User: The target is a DUF2187 domain-containing protein from Lacticaseibacillus.

Target sequence: MDAITRDAIVACAANGNMEHDFIGQVVKVYENSALVQILEHHADDRMNARELLHQVVISLRQMTVMTPGRPAEEEAAEALESVG

Starting nanobody, numbered sequentially: DVQLVESGGGLVQPGGSLRLSCAASGRTISSDTVGWFRQAPGKEREFVVAIDWDGETYDAVSLEGRFTISRDNAKNTVYLQINSLRPEDTAVYYCASAVRLSGVSTFLESDYDYWGQGTLVTVSS

Structure prediction before any mutation:
């Protein structure tokens, strides 16, 4: 099971903002969720996706990695540099 | 002996429109999900659009709604209407099908069972 990191392609479960499962790309990871850029969706979600500007915050529990993103140690290193 | 045959490709001008056809033989596709994928030179094959057996459709955001899929079960054929053509739409377009494929699987080329040989669309620059 791959880690959810920036740039990963993820399958996301339907939620309160998207009525159907969709495919997205991770933009930013938080403690229990991630900001996801919506890439492919059911047509019934076309207006929902537009209202979200094609970006949505999704719980990490509701996504599955399809294509791995940046290595986790790379993200940790970048975060440390920006702080210090 | 299942075949999917794409047709309708060719050279078109930017801003133009084109209709591709995917004719099936050897099986009735009325219970299938049919998807269109494309592969531009030097790039990986990517999802374009799909239609399931109930007529529900599935979109790729990057294509900005310019691609419309429809099915005619009486002719055992699926169509792809491409509008507002751009040079970056230049690619080989493939149709693919699978029985009752649904959900996220509709976006995944590995989940499709039958594939056509492709038809080339070239948009002049």

Structures and binding outcomes here are all computed, with nothing measured.

The first round puts tyrosine in place of the binder's Val104, a CDR3 residue resting against the target's Ala11, Asp21 and Ile23. Does the binder attach better?

Reply: No, it is predicted to attach far less well. No reliable bound arrangement emerges, perhaps because the ring is too bulky for this spot.

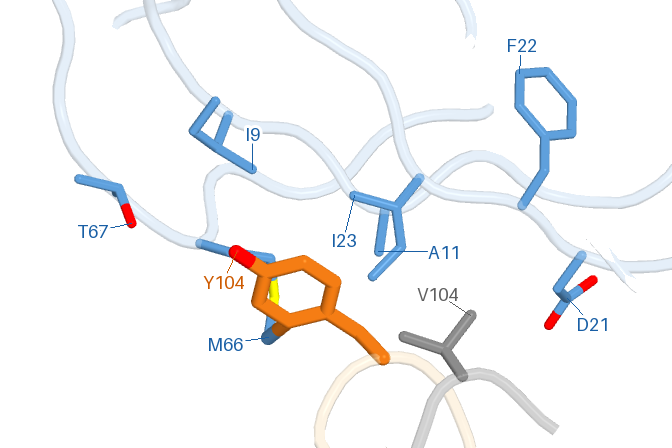
Tyrosine (orange) in place of binder Val104 (gray), with target residues in blue, including Ala11, Asp21 and Ile23. Dashes in these pictures mark polar contacts in a single prediction; the description keeps to bonds found in a majority of the models.

User: Next come isoleucine in place of Val104 and asparagine in place of Asp59. In CDR2, Asp59 forms a salt bridge with target Arg46 and touches His41, also hydrogen-bonding to it backbone to backbone. Does stronger binding result?

Reply: No, predicted binding weakens greatly, and the placement becomes uncertain. Asparagine lacks the charge for a salt bridge, though the larger isoleucine could also be responsible.

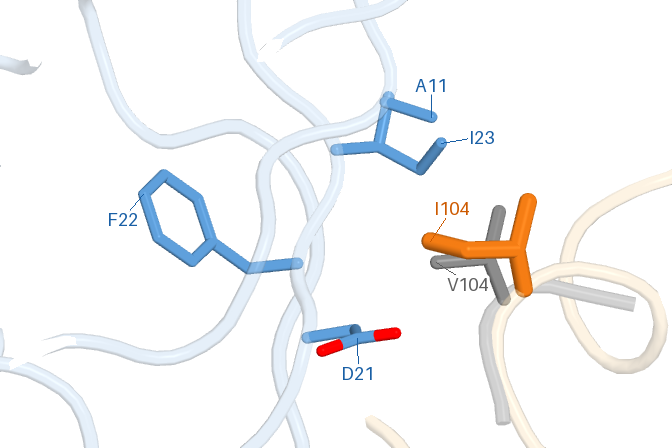
Isoleucine in place of Val104, near target Ala11, Asp21, Phe22 and Ile23.

User: Is serine alone in place of Asp59, the partner of target Arg46, a gain or a loss?

Reply: Seemingly a large loss, with no dependable modelled complex. Serine is short and neutral, so the missing salt bridge is a likely cause.

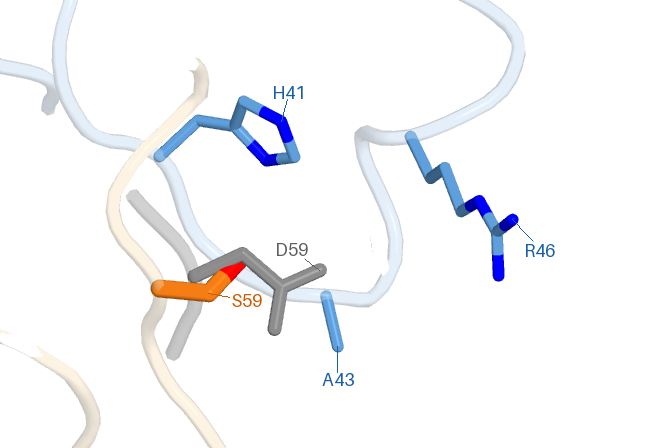
Serine in place of Asp59, near target His41, Ala43 and Arg46.

User: Take serine in place of Val104, with phenylalanine in place of Tyr58, which lies against target His42. Is attachment better?

Reply: No, it is predicted to be much worse, with no settled position. Either the lost tyrosine hydroxyl or a polar serine beside target Ala11 and Ile23 might matter.

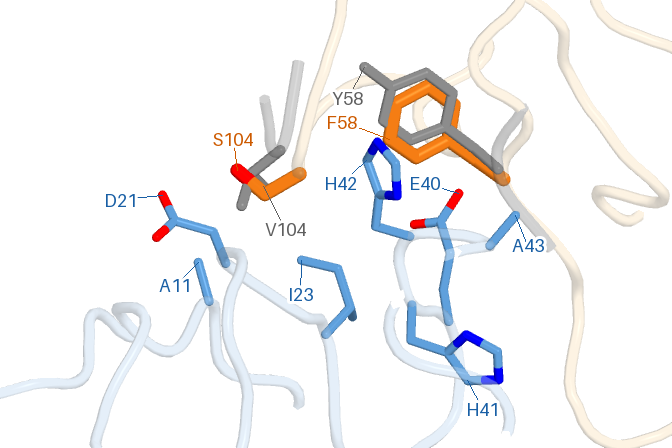
Serine in place of Val104 and phenylalanine in place of Tyr58, with target residues including Ile23 and His42.

User: Does proline in place of Thr106, a CDR3 residue without lasting target contact, strengthen binding?

Reply: No, computed binding weakens sharply, and the fit is unresolved. Proline restricts the backbone and might disturb neighbouring Val104 and Phe107, which both touch the target.

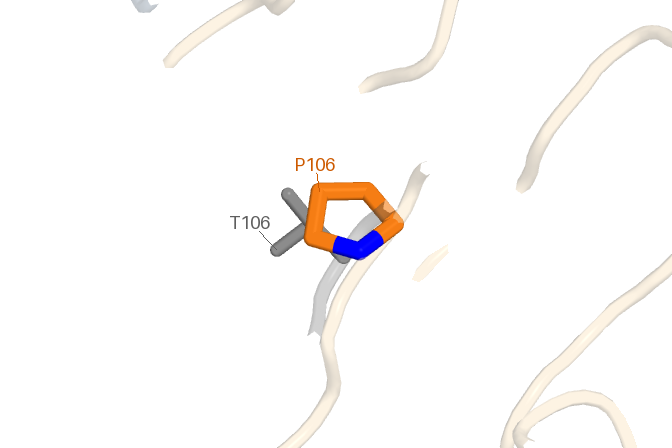
Proline in place of Thr106, with no target residue near enough to show.

User: Consider phenylalanine in place of Asp59, plus aspartate in place of Glu56, which touches and hydrogen-bonds to target His42. Gain or loss?

Reply: A predicted loss, again without a trustworthy complex. Phenylalanine cannot form the salt bridge to target Arg46, and the shorter aspartate may not reach His42, but their effects cannot be separated.

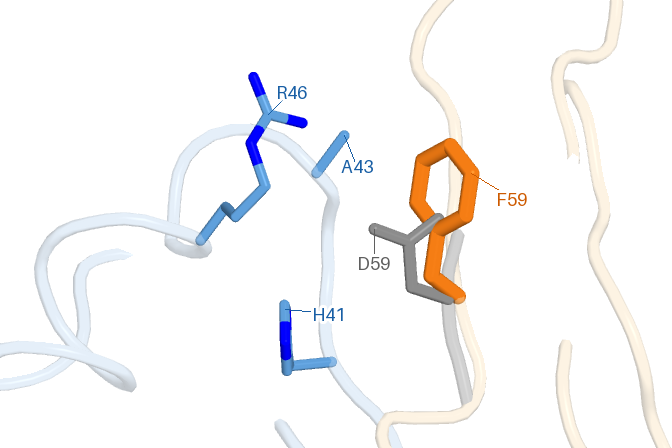
Phenylalanine in place of Asp59, near target His41, Ala43 and Arg46.

User: With threonine in place of Tyr58, the ring against target His42, does the binder attach better?

Reply: No, far less well in the prediction, and its position is unclear. A small branched side chain probably cannot replace the ring's broad surface.

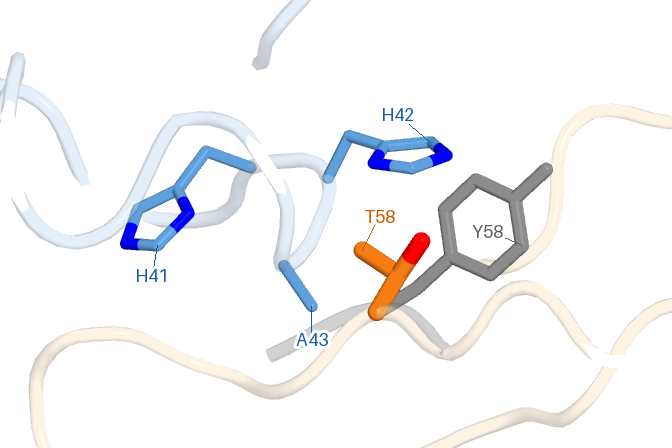
Threonine in place of Tyr58, overlaid on the earlier pose near target His41, His42 and Ala43.

User: This round has asparagine in place of both Asp59 and Thr57, whose backbone hydrogen-bonds to that of target Ala43. Is binding stronger?

Reply: No, it is expected to weaken greatly, with no convincing arrangement. Losing the charge at 59 fits the earlier rounds, though Asn57 may contribute.

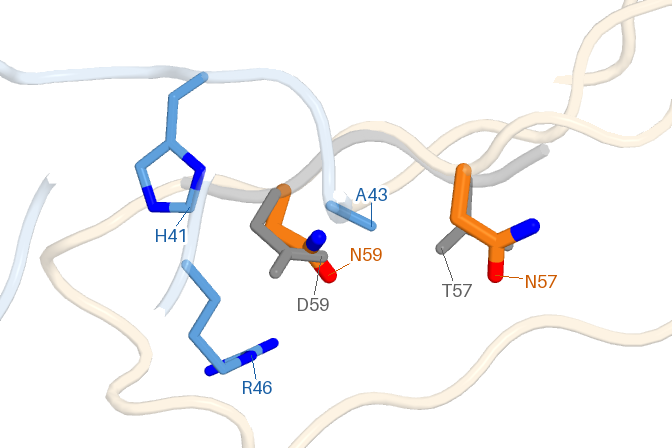
Asparagine in place of Asp59 and Thr57, near target His41, Ala43 and Arg46.

User: What about tyrosine in place of Asp59, by target His41 and Arg46: gain or loss?

Reply: A large predicted loss, leaving the placement in doubt. A ring with a hydroxyl apparently cannot stand in for the acid.

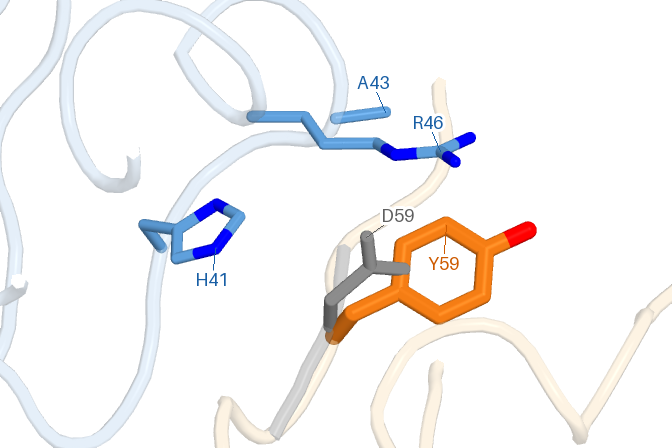
Tyrosine in place of Asp59, near target His41, Ala43 and Arg46.

User: And does glutamate in place of Asp59, at that same salt bridge, improve attachment?

Reply: Yes, it is predicted to attach far better, and this becomes the running best. Glu59 keeps the salt bridge to target Arg46 and both interactions with His41, while also touching Ala43. The extra methylene probably improves packing while preserving the charge.

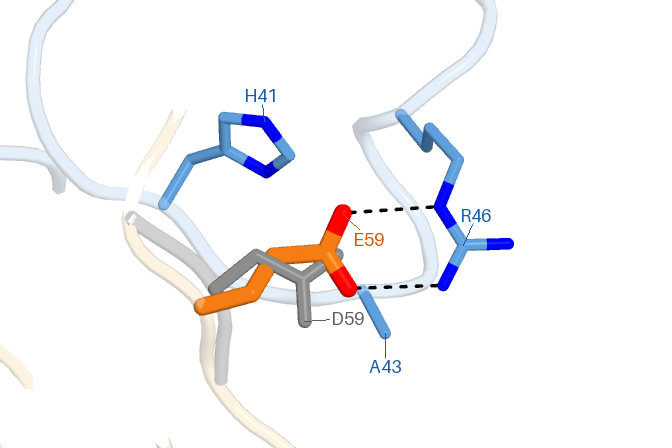
Glutamate in place of Asp59, near target His41, Ala43 and Arg46.

User: With Glu59 present, does proline in place of the non-contacting Thr106 give stronger binding than the running best?

Reply: No, predicted binding drops steeply and no reliable complex forms. Glu59 apparently does not offset whatever proline does to the loop.

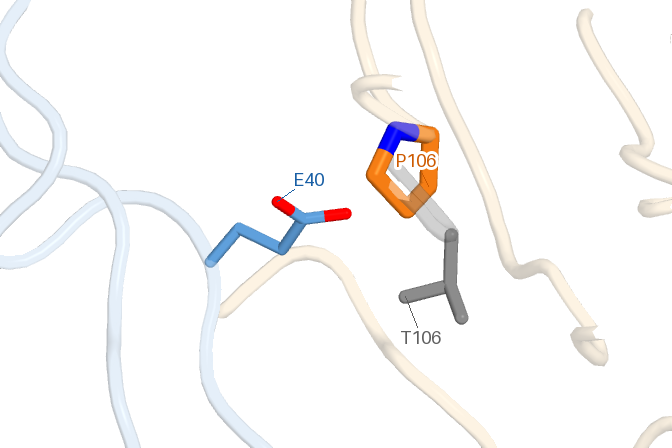
Proline in place of Thr106, near target Glu40.

User: Now take glutamine in place of Glu56, at target His42, and tyrosine in place of Leu108, which rests on target Met66. Gain or loss?

Reply: Seemingly a large loss in modelled binding. Gln56 preserves the His42 interactions, and Tyr108 touches target Ile23 as well as Met66. Binder Val104 trades target Ala11 for Phe22, so the bigger ring may displace CDR3, though neither change is isolated.

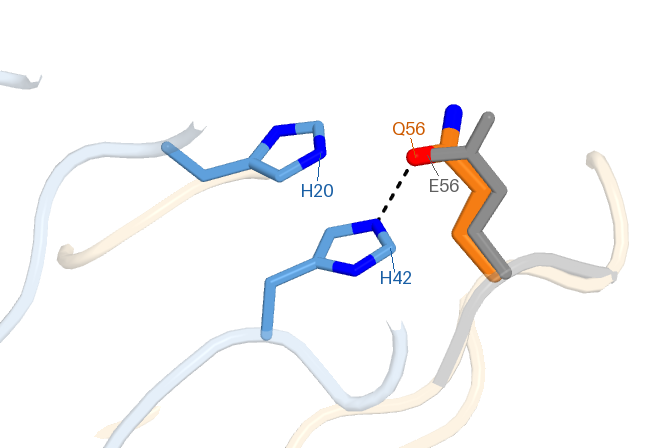
Glutamine in place of Glu56, near target His20 and His42.

User: Next is aspartate in place of Glu59, which touches target His41, Ala43 and Arg46, with arginine in place of Val99, a CDR3 residue lacking steady contact. Is attachment better?

Reply: No, much worse by prediction. Asp59 keeps the salt bridge and backbone bond but loses packing against target His41 and Ala43. Arg99 finds no stable partner, while Val104 picks up target Phe22. Undoing the glutamate gain probably explains much of this, although arginine may add to it.

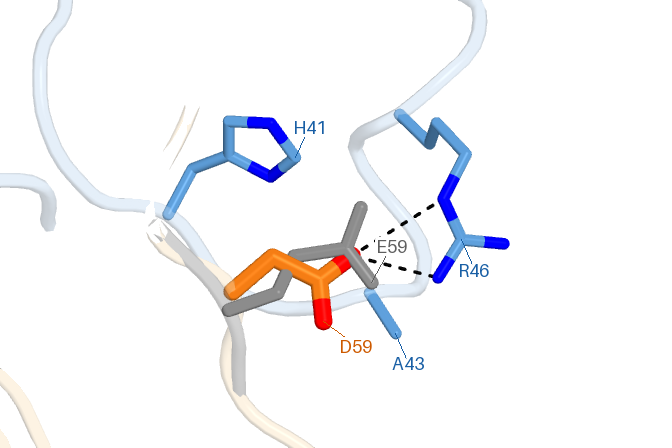
Aspartate in place of Glu59, near target His41, Ala43 and Arg46.

User: Do proline in place of Thr106 and glycine in place of Asp111 together strengthen binding? Neither original CDR3 residue steadily touches the target.

Reply: Yes, stronger binding is predicted, and both enter the running best. Neither makes a lasting contact, but Val104 adds target Phe22, and Glu56 now lies near the like-charged target Asp44. Flexible glycine may let the loop accommodate proline, which hurt on its own. Glycine's effect without proline is unknown.

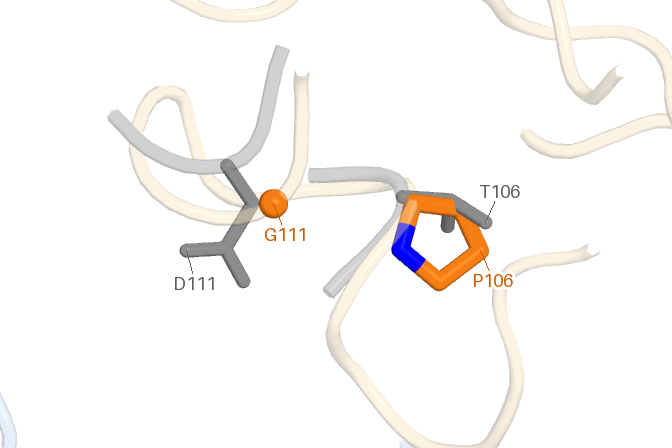
Proline in place of Thr106 and glycine in place of Asp111, with no target residue near enough to show.

User: Is valine in place of Glu56, bonded to target His42 and close to Asp44, a gain or a loss?

Reply: Seemingly neither: predicted binding is about level, so Glu56 stays. Valine still touches His42 without the hydrogen bond, and Glu59 loses target Ala43. Relief from charge repulsion may balance those losses.

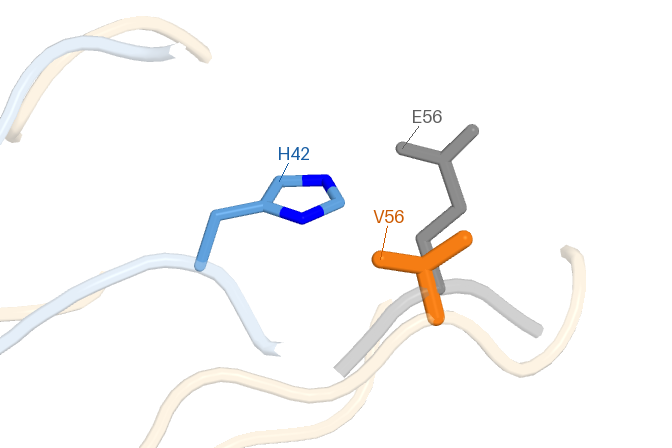
Valine in place of Glu56, near target His42.

User: Does leucine in place of Tyr58, against target His42, improve attachment?

Reply: No, it is predicted to attach far less well, with no secure placement. As with threonine, the flat aromatic face is gone, and greasiness alone seems insufficient.

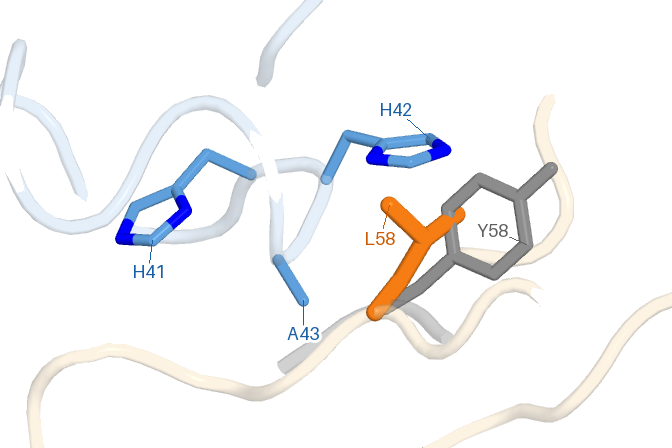
Leucine in place of Tyr58, overlaid on the earlier pose near target His41, His42 and Ala43.

User: Take lysine in place of Asp54 in CDR2 and alanine in place of Glu109 in CDR3, neither in steady contact with the target. Is binding stronger?

Reply: Yes, predicted binding strengthens, and both are kept. Neither new residue holds a contact, so the interface offers no direct explanation. A less negative binder may suit this acidic target, but the credit belongs to the pair.

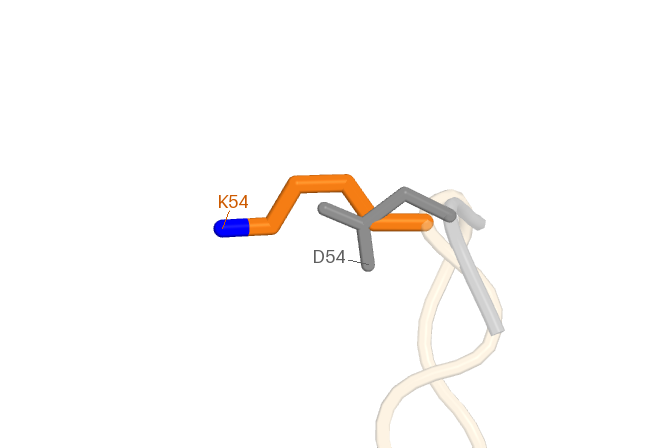
Lysine in place of Asp54, with no target residue near enough to show.

User: Which design is best overall?

Reply: The one carrying Lys54, Glu59, Pro106, Ala109 and Gly111. It is predicted to bind far better than the start, with a confidently modelled interface.

Final sequence: DVQLVESGGGLVQPGGSLRLSCAASGRTISSDTVGWFRQAPGKEREFVVAIDWKGETYEAVSLEGRFTISRDNAKNTVYLQINSLRPEDTAVYYCASAVRLSGVSPFLASGYDYWGQGTLVTVSS

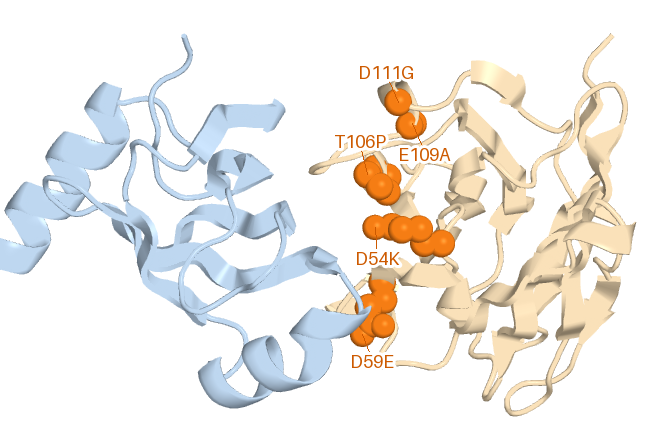
The final complex, with the target pale blue, the binder pale orange and changed side chains as orange spheres.

User: What does this target want from a binder?

Reply: The predictions favor an acid at binder position 59 facing target Arg46, preferably glutamate, and tyrosine at 58 against target His42. Position 56 accepts glutamate or valine. Binder residues 57, 59 and 61 make backbone hydrogen bonds to target Ala43, His41 and Leu39, respectively.

Hydrophobic side chains supply the rest. Binder Val104 lies against target Ala11 and Asp21 through Ile23, Phe107 against Ile23, Glu40 and His41, and Leu108 against Met66. In the framework, Phe47 meets target Glu40, and Val61 meets Ile38, Leu39 and His54. Phe47, Val61 and Phe107 are never varied, so their preferences remain open.

The predictions favor avoiding neutral residues at 59, non-aromatic ones at 58, tyrosine at 104, and proline at 106 without Gly111. More tentatively, they favor removing acids that make no target contact.